Biochemist: One aspartate is the only acidic residue on the helical part of this site, which makes it an obvious handle for a positively charged binder. The target is an HMA domain-containing protein from Kiritimatiellota, perhaps a single domain of a longer chain. The binder is a nanobody, and both chains are numbered sequentially from their first residue.

Target sequence: MKKQLLYSIFLVAALLSAACHRNDIRTETFQIEQLRSDEGVQLIAKALKTLPGIQEIRPNLETHTLTVVFNGRMLYLKNIEYTIVHAGFSLPYWPAPDEAKASLPEELQ

Starting nanobody: QVQLVESGGGLVQAEGSLRLSCLVSGDSDNFIIMGWYRQAPGKQREFVARILRDDNIKYADSVRGRFTISKDNSKKTLYLQMGSLQPEDTAVYYCRLFVLRDYWGQGTQVTVSS

Backbone model:
């Protein structure tokens, strides 16, 4: 009885995962307090352009968030985070290095 | 791979209205910024209006309240509804698409006579 229920729960979870695409497409949203202007959007998008597998970038200047859709077979989450941080944009759990932050326009620092 | 074709320009009298269209062909579903810029003779290209993928809209102060930007994703078309046109709005109007690369259309002339 418990095994059948656990198997059914696992099967449903697997089906939901398969609905996301077989080529491992992932969606992650980053809180970026410095993302406050069109210039910031362009700068962070240009930094992410250097990465393979980025499919979509959705900035939201009202919530200061960036949603990135990417191919997990080509790109690890940590690579995206590293690129954001070294472009000068701090994450809540990973502050940007001072040199990278200093390279941004004053309003984005 | 992406082409932008502006249309809807022309000659109109002051206080008149025009609607510009920008047809986007090619692989543009992942745009980040869509917008309109203009360049009057002898002047630098200037910002008019833009819409972000999250539908956040920004206008230049000179056009706020007179112009309206909108998009129709199903038709892959960006619009600029221009009302209360004045001679100083005379310019070539350009559509812009920013994806991971920057794309510009060829421009459409808008002339406003007094």
């Amino acid at each position: 009885m418990k095994k059948q229920l656990l198997y059914s729960i696992f099967l449903v979870a697997a089906l939901l995962s398969a609905a996301c695409h077989r080529n491992d497409i992932r969606t992650e949203t980053f809180q970026i307090e410095q993302l406050r202007s069109d210039e910031g959007v362009q700068l962070i998008a240009k930094a992410l352009k250097t990465l393979p597998g980025i499919q979509e970038i959705r900035p939201n200047l009202e919530t200061h968030t960036l949603t990135v859709v990417f191919n997990g077979r080509m790109l690890y989450l940590k690579n995206i985070e590293y690129t954001i941080v070294h472009a000068g944009f701090s994450l809540p759990y990973w502050p940007a290095p001072d040199e990278a932050k200093a390279s941004l326009p004053e309003e984005l620092q | 791979q992406v082409q932008l074709v502006e249309s809807g320009g022309g000659l109109v009298q002051a206080e008149g209205s025009l609607r510009l269209s920008c047809l986007v062909s090619g692989d543009s579903d992942n745009f980040i910024i869509m917008g309109w810029y203009r360049q009057a003779p002898g002047k630098q290209r200037e910002f008019v209006a833009r819409i972000l993928r999250d539908d956040n809209i920004k206008y230049a102060d000179s056009v706020r309240g007179r112009f309206t930007i909108s998009k129709d994703n199903s038709k892959k078309t960006l619009y600029l509804q221009m009302g209360s046109l004045q001679p100083e709005d005379t310019a070539v109007y350009y559509c812009r698409l920013f994806v991971l690369r920057d794309y510009w259309g060829q421009g459409t002339q808008v002339t406003v006579s007094s």

What holds the two together at the start?

Structural biologist: That aspartate is the target's Asp38, and the binder's Arg50, in CDR2, forms a salt bridge with it. Nearby on the helices, the target's Gln42 takes a hydrogen bond from CDR3 residue Arg96 and packing from Phe98. The target's strands are met by CDR1: Asn30 hydrogen-bonds to the backbone of Gln55, and Ile32 packs on Ile57 and Pro59. Leu100 of CDR3 lies against Lys49. Everything here, structures and effects alike, is computed from modelled interfaces and not measured by experiment.

Biochemist: Take the first design: Phe31 to Glu in CDR1 with Arg53 to Phe in CDR2. Phe31 has no steady target contact. Arg53 pairs with the target's Glu56 but also lies against Arg58, a like charge. What happens?

Structural biologist: The design underperforms the baseline in silico, so the starting sequence stays. The model doesn't place either new side chain reliably, so there are no new contacts to read. One plausible factor is the loss of the Arg53 salt bridge with Glu56, but the two edits came together and neither can be blamed alone.

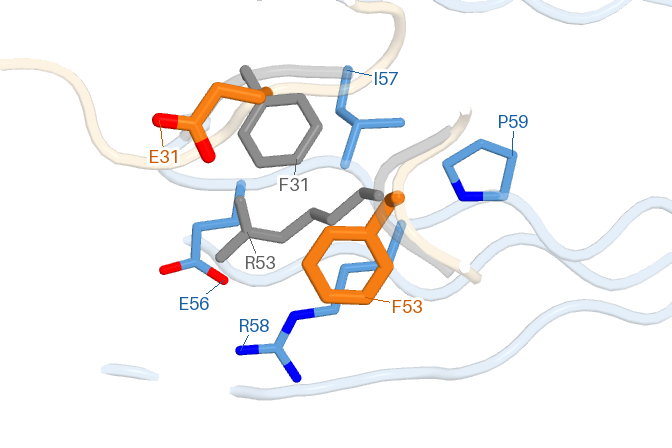
Arg53 to Phe and Phe31 to Glu, with the target's Glu56, Ile57, Arg58 and Pro59; old side chains are gray, new ones orange and target residues blue. The close-ups each come from a single predicted structure, whose polar contacts are dashed; a bond that most other predictions lack is treated as absent in the text.

Biochemist: Next, Arg53 to Thr with Asp54 to Asn, both in CDR2. Arg53 has the mixed contacts just described, and Asp54 only grazes the target's Pro59, Asn60 and Leu61. How does that pair fare?

Structural biologist: Predicted affinity is higher, and this design becomes the baseline. Thr53 still packs on the target's Arg58, while Asn54 lightly touches Pro59, Asn60 and Glu62. Elsewhere, the binder's Ile33 now reaches Val41 and its Asn56 packs on Glu62. A likely contributor is the removal of a negative charge close to the target's acidic Glu62, though the pair's effects can't be separated.

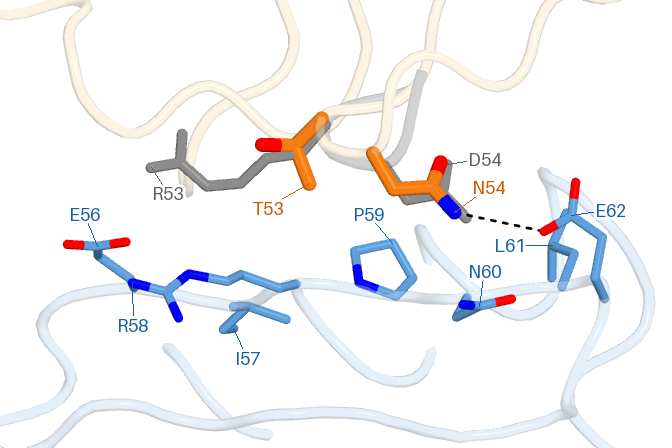
Arg53 to Thr and Asp54 to Asn, with target residues Glu56 through Glu62.

Biochemist: Now Ile33 to Met in CDR1 and Val99 to Leu in CDR3. Ile33 packs on the target's Val41 and Gln42, and Val99 has no steady contact. Does the extra length matter?

Structural biologist: The modelled interface improves, and both edits are carried forward. Met33 keeps Val41 and Gln42 and adds packing on Asp38. Leu99 still makes no steady contact. The longer, flexible methionine probably covers more of the helix, but Leu99 may contribute in a way the contacts don't reveal.

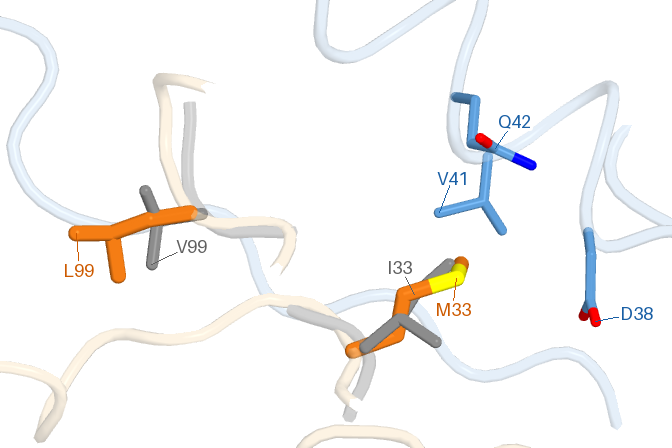
Ile33 to Met and Val99 to Leu, with the target's Asp38, Val41 and Gln42.

Biochemist: The same CDR1 position is edited again, Met33 to Asn, along with Leu100 to Asp in CDR3. Met33 packs on Asp38, Val41 and Gln42. Leu100 now packs on the target's Ile54 and Ile57. What does the prediction say?

Structural biologist: Predicted affinity is much lower, and the baseline is unchanged. Neither new residue has a dependable position in the model. The plain inference is that two greasy contacts are swapped for polar or charged groups, and an aspartate has little to gain beside two isoleucines. How much each edit costs is unknown.

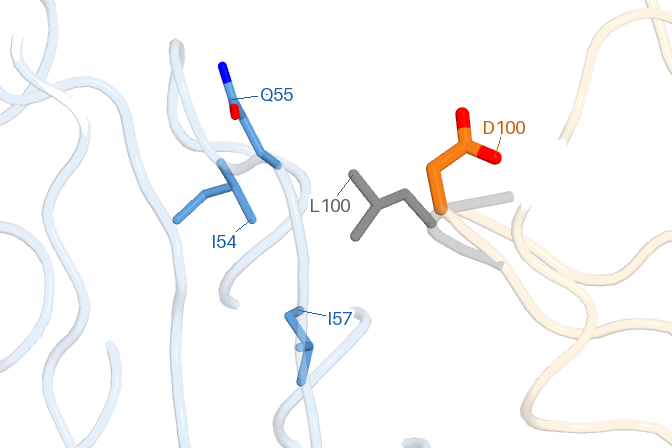
Leu100 to Asp, laid onto the earlier design's pose, with the target's Ile54, Gln55 and Ile57.

Biochemist: Back to CDR2: Thr53 to Ile and Lys58 to Asn. Thr53 packs on the target's Arg58, while the binder's own Lys58 just brushes Asp38. Which way does it go?

Structural biologist: Sharply down: the design underperforms the baseline by a wide margin in silico and is not kept. The model gives no trustworthy placement for Ile53 or Asn58. Removing Lys58 takes a positive charge away from the neighbourhood of Asp38, which may hurt, but the contribution of Ile53 can't be separated from it.

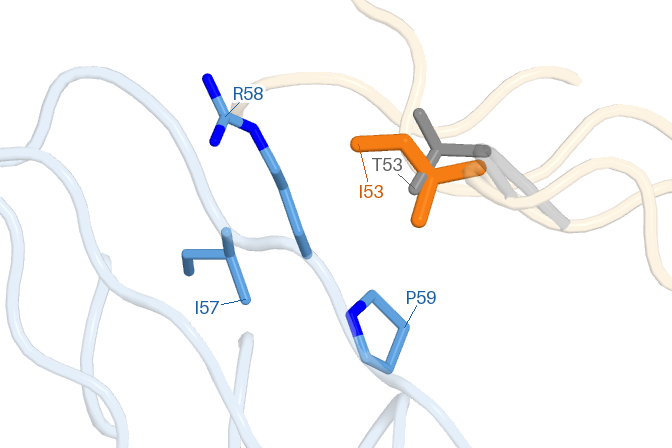
Thr53 to Ile, laid onto the earlier design's pose, with the target's Ile57, Arg58 and Pro59.

Biochemist: Consider Asn30 to Gln in CDR1 with Arg96 to Tyr in CDR3. In the current baseline, Asn30 packs on the target's Glu56, and Arg96 hydrogen-bonds to Gln42. Do the replacements cope?

Structural biologist: Predicted affinity is lower, so the baseline holds. Yet the contacts look intact: Gln30 packs on Glu56 and hydrogen-bonds to the backbone of Gln55, and Tyr96 keeps a hydrogen bond to Gln42. The contacts therefore don't explain the drop.

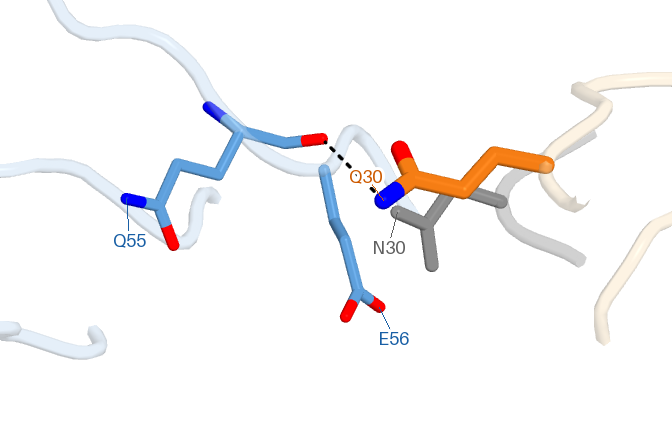
Asn30 to Gln, with the target's Gln55 and Glu56.

Biochemist: Here is a single edit, Asn56 to Asp in CDR2. Asn56 hydrogen-bonds to the target's Glu62. What does a carboxylate do there?

Structural biologist: Very little overall: the design scores level with the baseline, which stays in place. Locally, the hydrogen bond to Glu62 is gone, and Asp56 only skims Leu61. Two like charges would be expected to avoid each other, which fits the lost contact, but the small net effect suggests that this hydrogen bond is not a major support by itself.

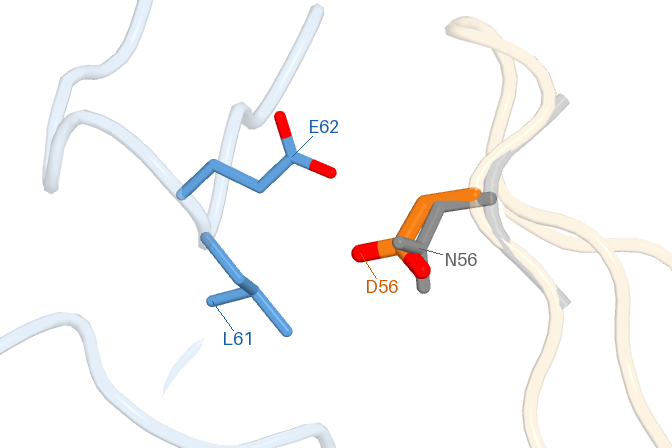
Asn56 to Asp, with the target's Leu61 and Glu62.

Biochemist: Another edit on its own: Arg96 to Lys in CDR3. Arg96 hydrogen-bonds to the target's Gln42. Is the positive charge enough?

Structural biologist: Predicted affinity is essentially unchanged, and the baseline remains. Lys96 makes only slight contact with Gln42, and the binder's Leu100 no longer packs on Ile57. Keeping a long, positively charged side chain may be what makes the swap tolerable, despite the weaker contacts.

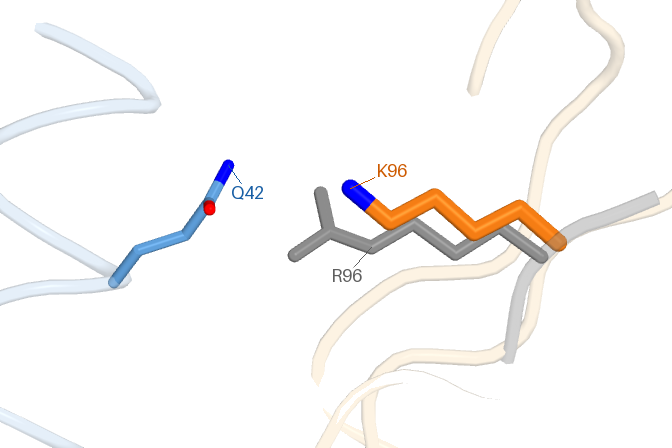
Arg96 to Lys, with the target's Gln42.

Biochemist: Two CDR1 edits follow: Asn30 to Thr and Ile32 to Pro. Asn30 packs on the target's Glu56, and Ile32 packs on Ile57 and Pro59. How does the loop respond?

Structural biologist: The modelled interface deteriorates, and neither edit is kept. Thr30 still packs on Glu56, but Pro32 keeps only Pro59. CDR3 shifts its contacts too: Leu99 gains Val41 and Ala45, while Arg96 loses its hydrogen bond to Gln42 and Phe98 loses Ala45 and Lys46. The smaller hydrophobic surface of proline may account for the lost Ile57 contact, although the edits aren't separated.

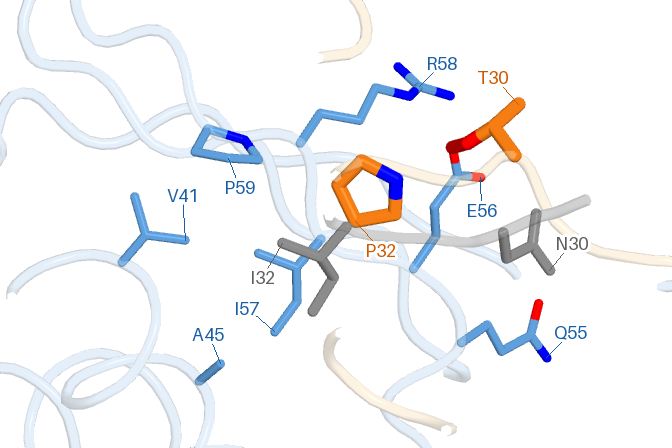
Ile32 to Pro and Asn30 to Thr, with the target's Val41, Ala45 and Gln55 through Pro59.

Biochemist: Now Phe98 to Leu in CDR3, with nothing else altered. Phe98 packs on the target's Gln42, Ala45 and Lys46. What does losing the aromatic ring do?

Structural biologist: This design outperforms the baseline in silico and replaces it. The credit belongs to this edit alone, yet Leu98 packs only on Gln42, so the contact list shrinks. Contacts don't account for the gain; a smaller side chain that remains hydrophobic may simply be easier to accommodate.

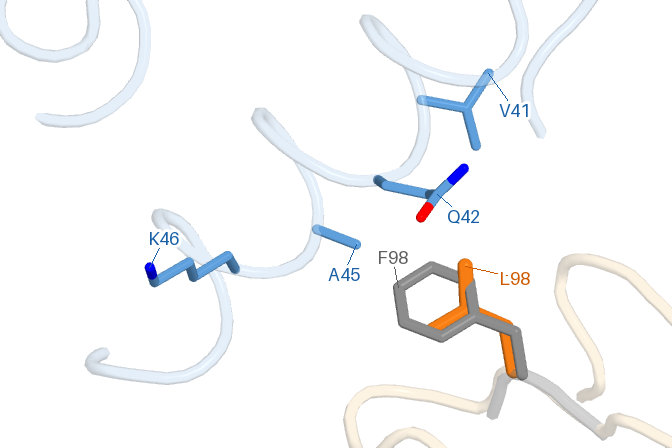
Phe98 to Leu, with the target's Val41, Gln42, Ala45 and Lys46.

Biochemist: With Leu98 in place, try Asn30 to Thr and Asn54 to His. Asn30 now hydrogen-bonds to the backbone of the target's Gln55 and packs on Glu56. Asn54 lightly touches Pro59, Asn60 and Glu62. The verdict?

Structural biologist: Predicted affinity falls a long way, and the baseline stands. Neither Thr30 nor His54 is positioned with confidence. The shorter threonine may fail to replace asparagine's hydrogen bond to Gln55, but the histidine could be just as responsible.

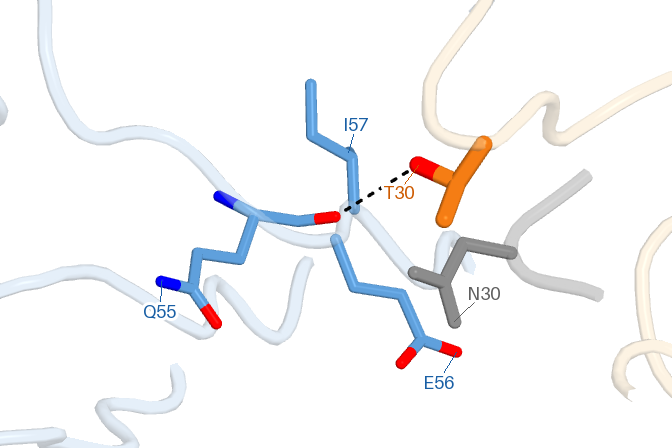
Asn30 to Thr, with the target's Gln55, Glu56 and Ile57.

Biochemist: Then two acids in CDR2: Asn54 to Asp and Asn56 to Asp. Asn54 has its light touches on Pro59, Asn60 and Glu62, and Asn56 hydrogen-bonds to Glu62. Does the target accept them?

Structural biologist: Not according to the model: this design is far weaker than the baseline by prediction, and it is dropped. The new aspartates have no reliable placement. Asn56 to Asp alone was nearly neutral, albeit with Phe98 still present, so the trouble probably lies in Asp54 or in the combination. Extra negative charge near Glu62 is a reasonable suspect.

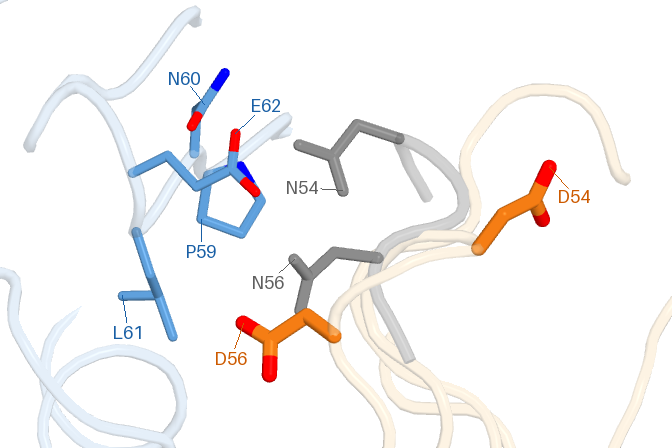
Asn56 to Asp and Asn54 to Asp, with the target's Pro59, Asn60, Leu61 and Glu62.

Biochemist: What about the aspartate handle itself? The edits are Arg50 to Asn and Asn56 to Gly, both in CDR2. Arg50 packs on Asp38 and forms the salt bridge; Asn56 hydrogen-bonds to Glu62.

Structural biologist: The modelled interface deteriorates severely, and the baseline is retained. No dependable contacts can be read for Asn50 or Gly56. Asparagine has no charge with which to answer Asp38, so loss of the salt bridge is the likeliest main cost, although the glycine edit also removes a side chain that makes a contact.

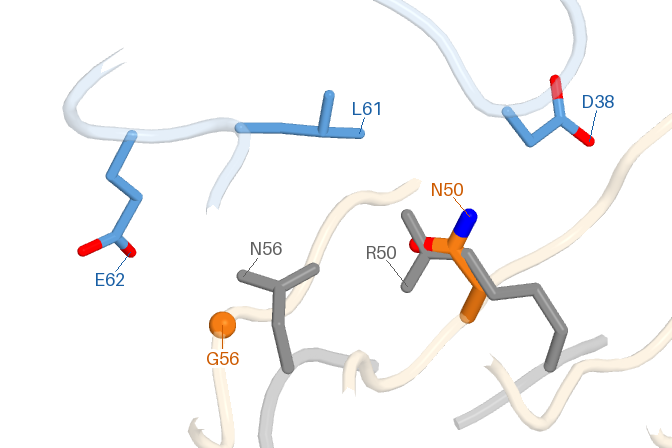
Arg50 to Asn and Asn56 to Gly, with the target's Asp38, Leu61 and Glu62.

Biochemist: Next come Phe31 to Asn in CDR1 and Leu100 to Arg in CDR3. Phe31 makes slight contact with the target's Ile57, while Leu100 packs on Lys49, Ile54 and Ile57. Can an arginine sit there?

Structural biologist: The prediction is strongly unfavourable, and the baseline doesn't move. Neither new side chain settles into a pose worth interpreting. An arginine at position 100 would bring positive charge towards the target's Lys49 and away from what two isoleucines favour, a likely problem, with some uncertainty left by the Phe31 edit.

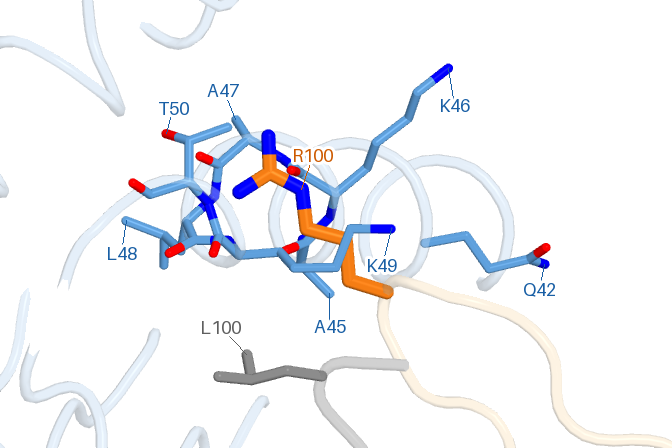
Leu100 to Arg, laid onto the earlier design's pose, with target residues Gln42 and Ala45 through Thr50.

Biochemist: A gentler change at that position is Leu100 to Ile, paired with Arg96 to His. Leu100 has the same three contacts, and Arg96 both hydrogen-bonds to and packs on Gln42. Does it pass?

Structural biologist: It underperforms the baseline in silico, though not drastically, and isn't adopted. Ile100 keeps Lys49 and Ile54 but loses Ile57, and His96 has no steady target contact. The shorter histidine may not reach Gln42 as arginine does; the share due to Ile100 is unclear.

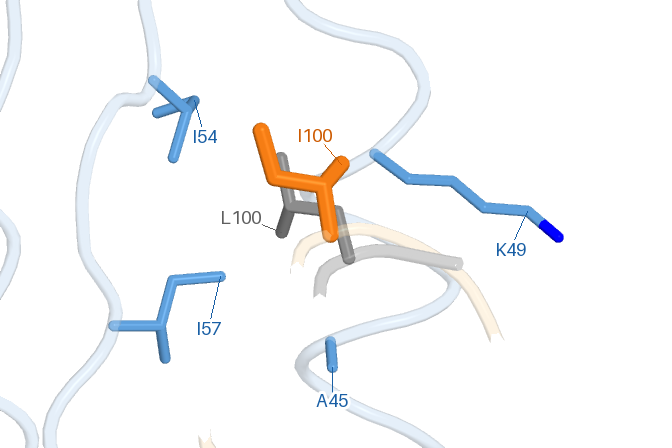
Leu100 to Ile, with the target's Ala45, Lys49, Ile54 and Ile57.

Biochemist: The same two CDR3 positions, now as Arg96 to Asp and Leu100 to Ser. The old contacts are unchanged: Gln42 for Arg96; Lys49, Ile54 and Ile57 for Leu100. What follows?

Structural biologist: A large predicted loss of affinity, with the baseline kept. The model offers no confident location for either residue. Serine is small and polar, so it would be expected to give up most of leucine's hydrophobic packing, while Asp96 reverses a charge. The two effects can't be told apart.

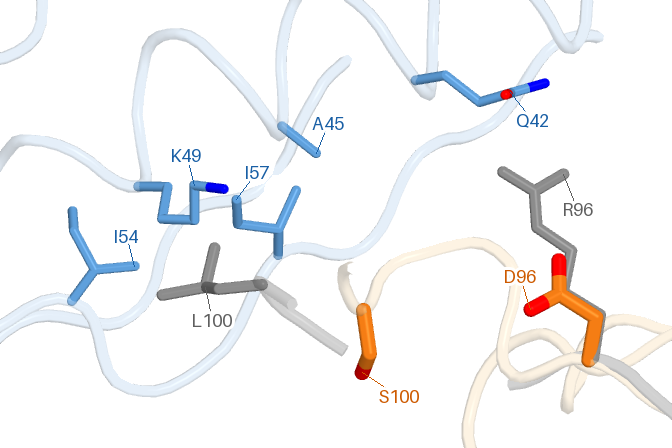
Leu100 to Ser and Arg96 to Asp, laid onto the earlier design's pose, with the target's Gln42, Ala45, Lys49, Ile54 and Ile57.

Biochemist: Asn30 to Asp in CDR1 is paired with Leu98 to Arg in CDR3. Asn30 hydrogen-bonds to the Gln55 backbone and packs on Glu56; Leu98 packs on Gln42. How does this one rank?

Structural biologist: Far below the baseline, which is left as it is. Again, the new side chains can't be placed with confidence. An aspartate beside the target's Glu56 invites repulsion, and that may contribute, but the arginine at 98 also removes a hydrophobic residue.

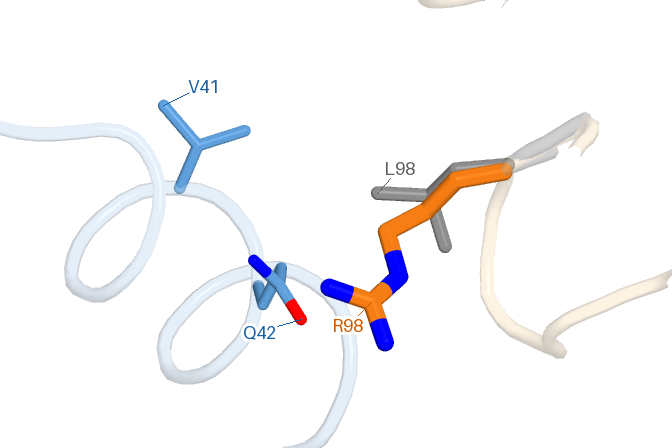
Leu98 to Arg, laid onto the earlier design's pose, with the target's Val41 and Gln42.

Biochemist: Then the opposite charge at that CDR1 position: Asn30 to Arg, with Thr53 to Ile in CDR2. Asn30 has the same contacts as before, and Thr53 packs on the target's Arg58. Does a positive charge help beside Glu56?

Structural biologist: It does form a salt bridge with Glu56, and Ile53 packs on both Glu56 and Arg58. Even so, predicted affinity is much lower, and the design is rejected. The hydrogen bond to the Gln55 backbone is missing, which may matter, but the visible contacts don't fully explain so large a loss.

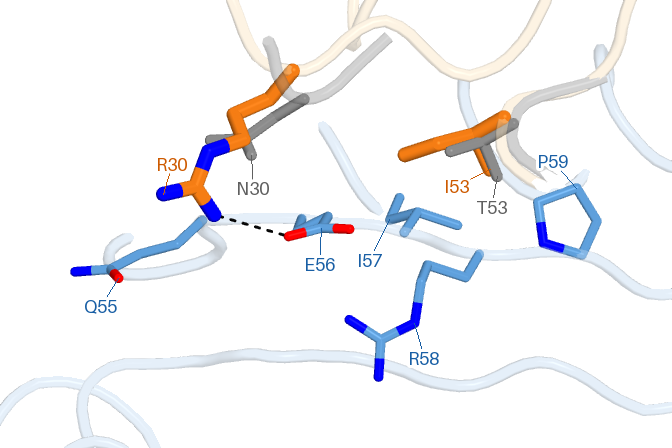
Thr53 to Ile and Asn30 to Arg, with target residues Gln55 through Pro59.

Biochemist: So which sequence stands at the end?

Structural biologist: The one that took over with Phe98 to Leu. It carries Ile33 to Met, Arg53 to Thr, Asp54 to Asn, Phe98 to Leu and Val99 to Leu, and it is predicted to be far better than the start. Confidence in its modelled interface is only moderate, and whether it really binds is unknown.

Final nanobody: QVQLVESGGGLVQAEGSLRLSCLVSGDSDNFIMMGWYRQAPGKQREFVARILTNDNIKYADSVRGRFTISKDNSKKTLYLQMGSLQPEDTAVYYCRLLLLRDYWGQGTQVTVSS

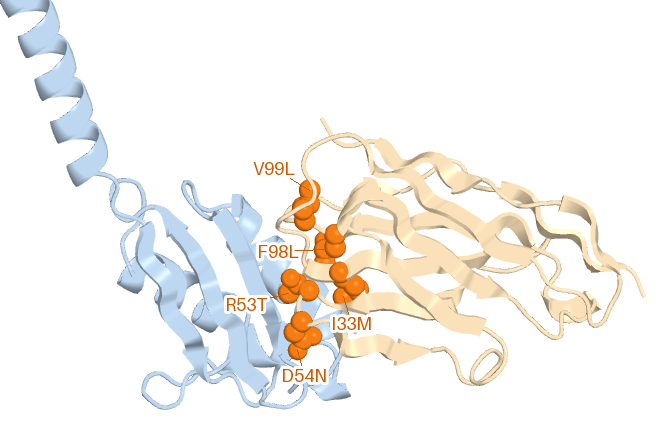
The whole final complex, target pale blue and binder pale orange, with the side chains that differ from the start as orange spheres.

Biochemist: What, then, does this target want from a binder?

Structural biologist: The predictions favor a hydrophobic core with polar and charged contacts around it. At position 100, leucine suits the target's Ile54 and Ile57: aspartate, arginine and serine all coincide with large losses, and isoleucine with a smaller one, though always alongside another edit. At 98, a modest hydrophobe is favored, and leucine beats phenylalanine in a clean comparison. At 33, methionine looks good against Val41 and the neighbouring helix.

Biochemist: And the polar positions?

Structural biologist: Keep Arg50 for Asp38; its only replacement comes with a severe loss. Position 96 favors a long, positive side chain near Gln42, with lysine about equal to arginine. At 30, asparagine is the safest choice, since glutamine, threonine, aspartate and arginine all appear in weaker designs, though never alone. At 53, threonine is favored over isoleucine and phenylalanine, with the same caveat. Near Glu62, avoid piling up acids: asparagine at 54 is preferred, while 56 tolerates aspartate by itself.